Biochemist: The target is a bacterial YkgJ family cysteine cluster protein: MITPKLLANILESFQEKLSLCGQLVSARQCDWDCCKYTDSYILFLPGELESARALGFDTSQYNILDDQYFGGAKAVPYTMGCCVDQTLSTNAYKSLDCRLFPYWFQIENNRLLMIEGLSCPIVRNGIPIEGLRREALRIAEILSDDPDIYAFLNAGRMINYRTVTRLVPVLD

The starting antibody Fv, with heavy (HC) and light (LC) chains each numbered sequentially, is: VH: QITLKESGPTLVKPTQTLTLTCTFSGFSLDTEGIAVSWIRQPPGKALEWLALINSKGDKINNPSLKSRLTVTKDTSKNQVVLTMTNMDPVDTATYYCARSDKGFYFDYWGQGTLVTVSS VL: DIQMTQSPSSLSTSVGDRVTITCRASQGIYYYLAWYQQKPGKAPKLLIYEADRLQSGVASRFSGSGSGTDFTFTISSLQPEDVATYFCQQYETLPVTFGQGTKLEIK

Structural biologist: All structures and binding outcomes here are computed predictions, not measurements.

Biochemist: How do LC Y32->V and LC L94->I affect the bound state?

Structural biologist: It is predicted to be destabilised. LC Y32 hydrogen-bonds to target D31 and lies against W32 and M80, while LC L94 meets target Y37 and Y78. Valine cannot make that side-chain bond, but this candidate has no reliable pose, and either mutation could be responsible.

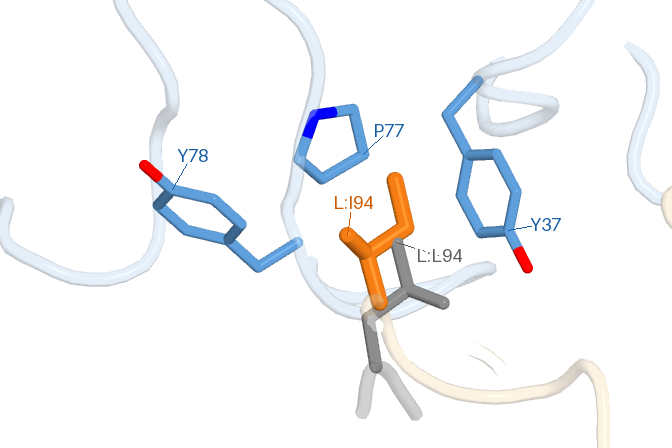
LC L94->I is shown with the old side chain gray, the new one orange, and target Y37, P77 and Y78 blue. Each close-up shows one of several predicted models, with close polar atoms joined by dashes; the text goes by what most predictions agree on, which may be fewer bonds.

Biochemist: Suppose someone swaps in LC Y31->D. Is that an upgrade?

Structural biologist: No, a large predicted downgrade. The tyrosine rests on target V25 and R28 and hydrogen-bonds to the C30 backbone. The new pose is uncertain, but aspartate probably lacks the reach and surface to replace it.

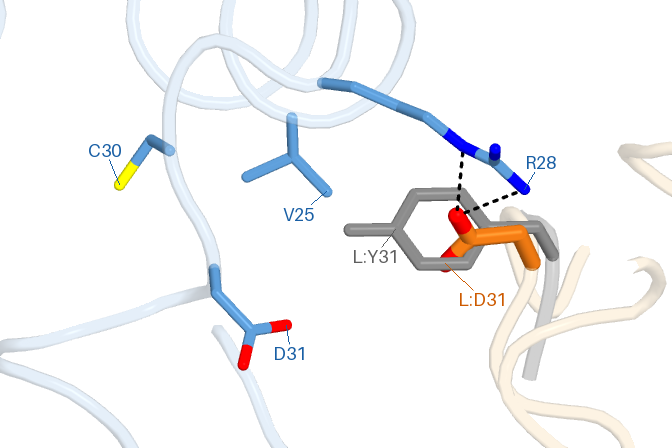
LC Y31->D is shown with target V25, R28, C30 and D31.

Biochemist: Would LC Q27->D with LC Y30->F mature affinity?

Structural biologist: No, predicted affinity erodes. LC Q27 hydrogen-bonds to target T87, and LC Y30 covers target V25 and W32. Without a dependable pose, I cannot separate the added charge from the missing hydroxyl.

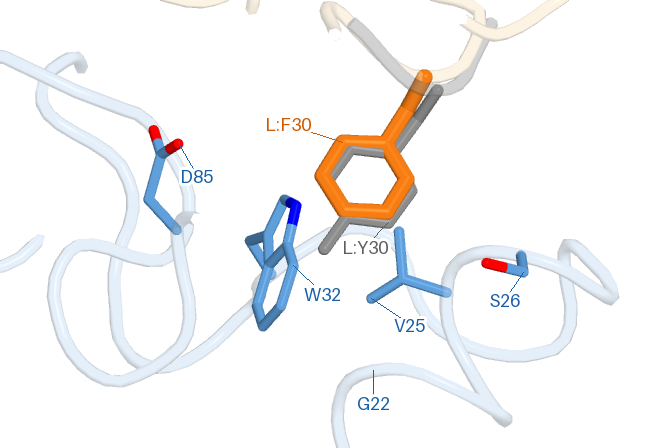
LC Y30->F is shown with target G22, V25, S26 and W32.

Biochemist: Where does LC Q27->T stand relative to the running best?

Structural biologist: Level with it in predicted binding. Threonine still touches target T87 but loses the hydrogen bond, suggesting that bond matters little. The starting design stays.

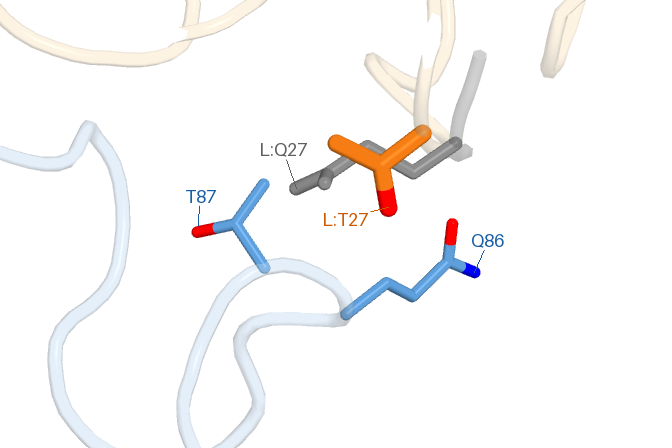
LC Q27->T is shown with target Q86 and T87.

Biochemist: What do LC D52->E and LC T93->M do to the bound state?

Structural biologist: It is modelled as essentially unaltered, so neither is kept. Glutamate retains the salt bridge to target R28 and adds packing, while methionine contacts target T79 as threonine does. Extra contacts with target G22 and V25 bring no evident benefit.

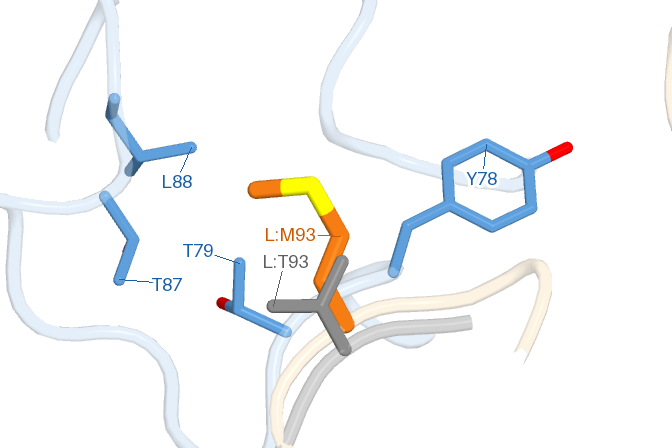
LC T93->M is shown with target Y78, T79, T87 and L88.

Biochemist: Would HC G103->D with LC E50->D be an upgrade?

Structural biologist: Yes, a predicted upgrade, and the new running best. Glycine only grazes target T38, whereas HC D103 forms a salt bridge with target K36, despite sitting near the like-charged target D31. LC D50 keeps the backbone hydrogen bond to target R28. The bridge plausibly helps, though neither mutation is tested alone.

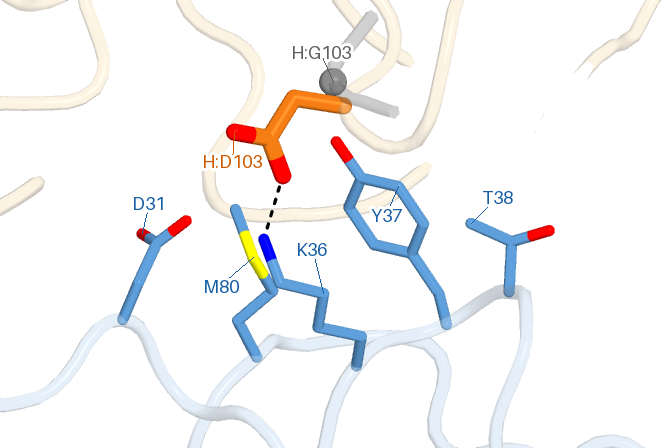
HC G103->D is shown with target D31, K36 and T38.

Biochemist: Is HC D58->G with LC D52->I affinity-maturing?

Structural biologist: No, expected affinity erodes sharply. HC D58 hydrogen-bonds to target Y41 and touches L65, while LC D52 pairs with target R28. No trustworthy pose emerges, but neither replacement can supply those polar side-chain interactions.

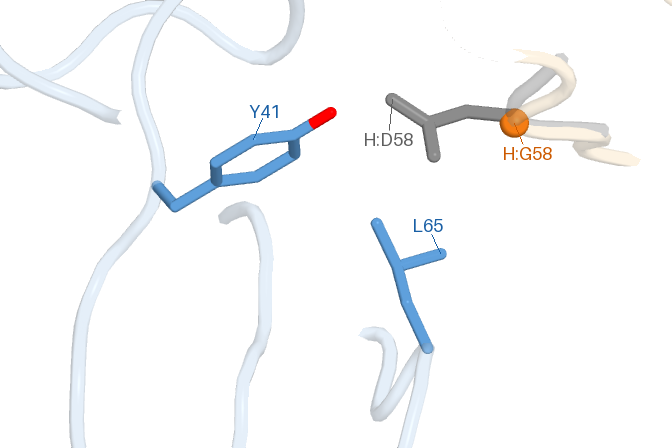
HC D58->G is overlaid on the earlier design's pose, with target Y41 and L65.

Biochemist: Where does LC Q27->Y stand against the running best?

Structural biologist: About level in the predictions, so it is not kept. Glutamine now only brushes target T87, whereas tyrosine lies against both Q86 and T87. Elsewhere, LC Y30 gains contact with target G22, and HC D58 loses target L65.

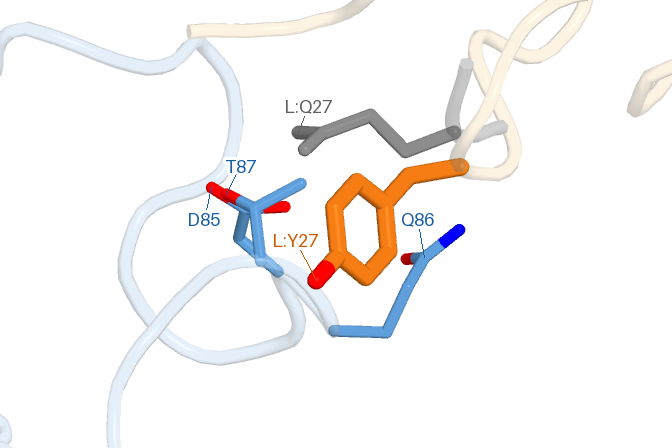
LC Q27->Y is shown with target D85, Q86 and T87.

Biochemist: How would you characterise the bound state with HC D103->G and LC L94->V?

Structural biologist: Strongly destabilised, by prediction. Glycine gives up the salt bridge to target K36. Valine preserves leucine's contact with target Y37 and backbone bond to Y78, so I suspect the lost bridge, without excluding a cost from valine.

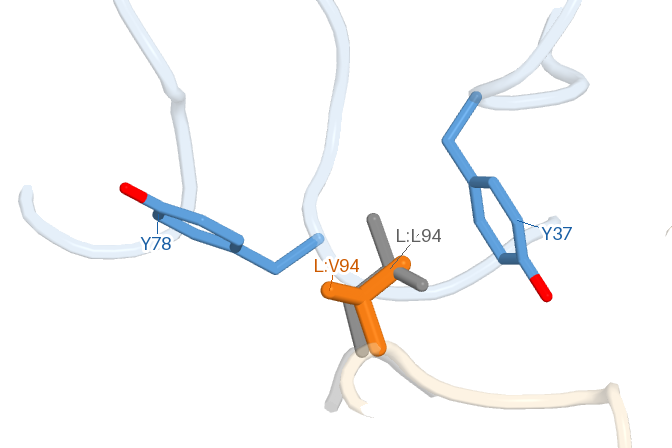
LC L94->V is shown with target Y37 and Y78.

Biochemist: Suppose HC K102->E goes in. Is that an upgrade?

Structural biologist: No, a computed downgrade. Lysine skims target T38 and D39. Glutamate reaches target K36 but puts negative charge beside D39, and that repulsion may outweigh new backbone hydrogen bonds from the LC to target Y37.

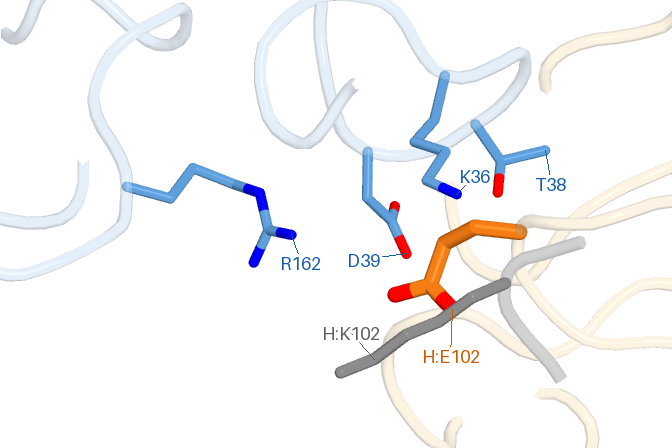
HC K102->E is shown with target K36, T38 and D39.

Biochemist: Would LC A51->Y with LC T93->Y mature affinity?

Structural biologist: No, modelled affinity falls steeply. LC A51 scarcely reaches target R28, while LC T93 touches and hydrogen-bonds to target T79. Two bulky rings may not fit, but the pose is too uncertain to tell.

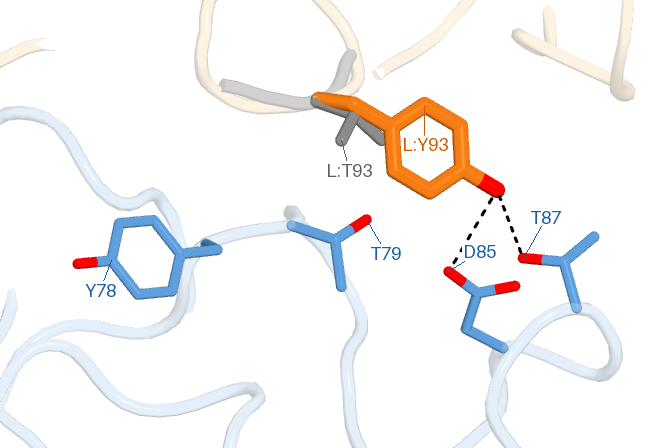
LC T93->Y is shown with target Y78, T79, D85 and T87.

Biochemist: Where does the candidate with HC I60->N and HC F104->M stand?

Structural biologist: Ahead in predicted binding, so both join the running best. Asparagine hydrogen-bonds to target N63, which isoleucine hardly contacts. Flexible methionine keeps phenylalanine's packing against target Y37 and T38, though a backbone bond to Y37 goes. HC N54 also gains a bond to the target T38 backbone. Either mutation could drive the gain.

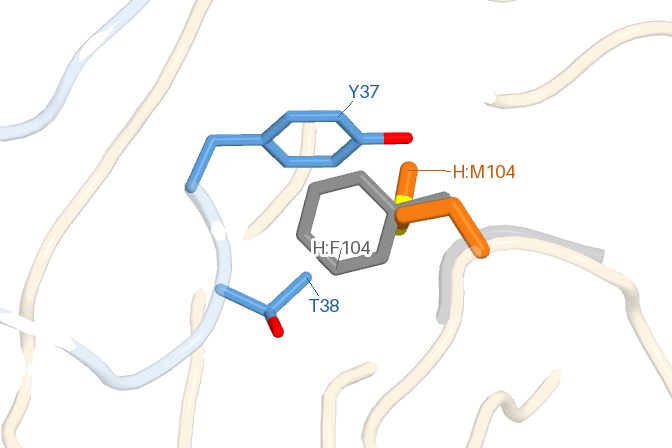
HC F104->M is shown with target Y37 and T38.

Biochemist: How does LC D52->E alone affect the bound state?

Structural biologist: It is predicted to be about unaltered, and aspartate stays. Glutamate adds packing against target R28, while HC K56 loses its bond to the target D39 backbone. Both acids bridge to target R28, so length seems unimportant.

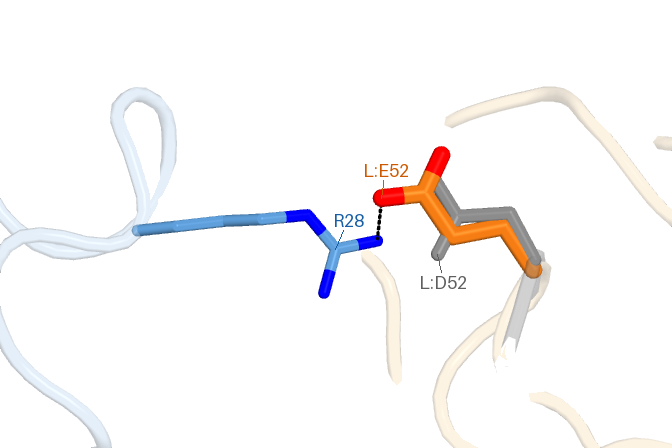
LC D52->E is shown with target R28.

Biochemist: Would swapping in LC E92->R be an upgrade?

Structural biologist: Yes, a predicted upgrade that becomes the running best. Glutamate sits near the negative target D85. Arginine removes that likely repulsion, retains the backbone pairing with target M80, and adds hydrogen bonds to the M80 and G81 backbones. These apparently outweigh contacts lost elsewhere with target D39 and Y78.

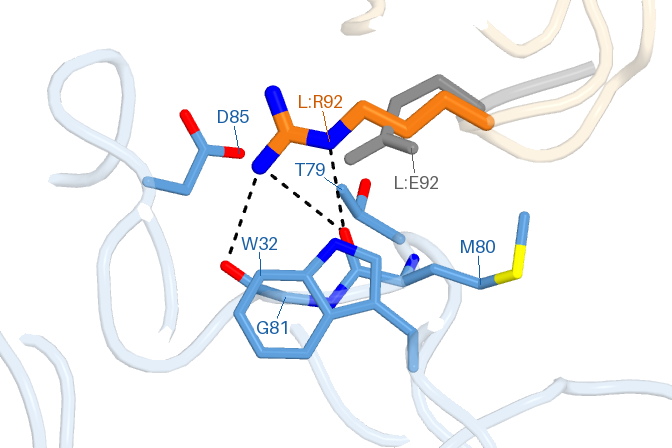
LC E92->R is shown with target T79, M80, G81 and D85.

Biochemist: Does LC D52->F with LC L94->D mature affinity?

Structural biologist: No, computed affinity erodes badly, with no convincing pose. Phenylalanine cannot keep the salt bridge to target R28, and aspartate puts charge where leucine meets target Y37. Either could be costly.

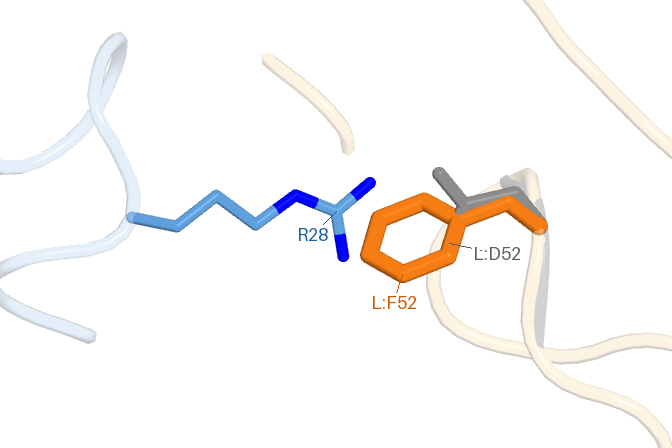
LC D52->F is overlaid on the earlier design's pose, with target R28.

Biochemist: Where does HC L52->I with LC Y91->Q stand against the running best?

Structural biologist: Behind it in predicted binding. Isoleucine loses leucine's faint contact with target T38. Glutamine keeps the backbone bond to target Y37 and adds contact with M80. The cost may be indirect, since HC D103 loses its bridge to target K36 and HC N54 its bond to target T38.

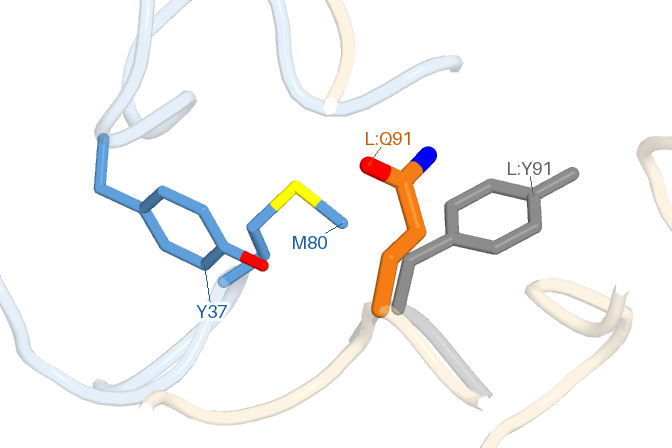
LC Y91->Q is shown with target Y37 and M80.

Biochemist: What is the impact of LC Y30->M and LC L94->Y on the bound state?

Structural biologist: It is predicted to be greatly destabilised. LC Y30 spans target G22, V25, S26 and W32, whereas methionine reaches only V25. LC Y94 still engages target Y37 and Y78. Lost aromatic coverage is a plausible cause, although contacts with target L65 and T87 also go and neither mutation is isolated.

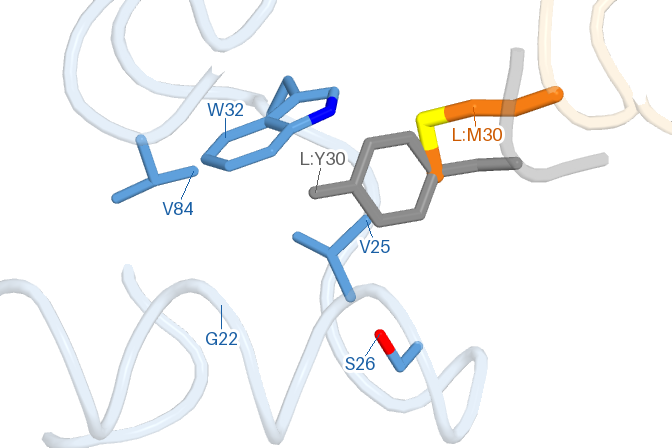
LC Y30->M is shown with target G22, V25, S26 and W32.

Biochemist: Which design is best overall?

Structural biologist: The one carrying HC I60->N, HC G103->D, HC F104->M, LC E50->D and LC E92->R. It has a confidently modelled interface and is predicted to bind far better than the start: VH: QITLKESGPTLVKPTQTLTLTCTFSGFSLDTEGIAVSWIRQPPGKALEWLALINSKGDKNNNPSLKSRLTVTKDTSKNQVVLTMTNMDPVDTATYYCARSDKDMYFDYWGQGTLVTVSS VL: DIQMTQSPSSLSTSVGDRVTITCRASQGIYYYLAWYQQKPGKAPKLLIYDADRLQSGVASRFSGSGSGTDFTFTISSLQPEDVATYFCQQYRTLPVTFGQGTKLEIK

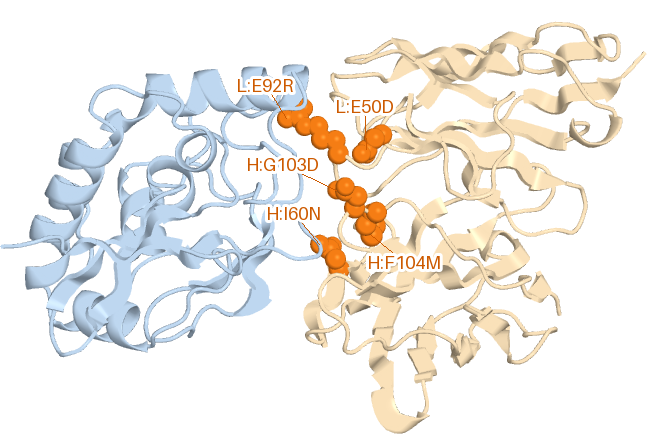
The final complex shows the target in pale blue and the binder in pale orange, with side chains that differ from the start as orange spheres.

Biochemist: So what does this target want from a binder?

Structural biologist: The predictions favor matching charges locally: acids at HC 103 and LC 52 for target K36 and R28, and arginine at LC 92 for the target loop around M80 and G81. They favor keeping tyrosines at LC 30, 31 and 32 across the target surface around V25 and W32, hydrophobic HC M104 and LC L94 against target Y37, and HC D58 beside target Y41. LC 27 tolerates threonine or tyrosine.

They argue against acids at LC 31, LC 92 and HC 102. More tentatively, because those mutations come in pairs, they discourage hydrophobic residues at LC 52, bulky rings at LC 51 and 93, and replacing LC Y30 or LC L94.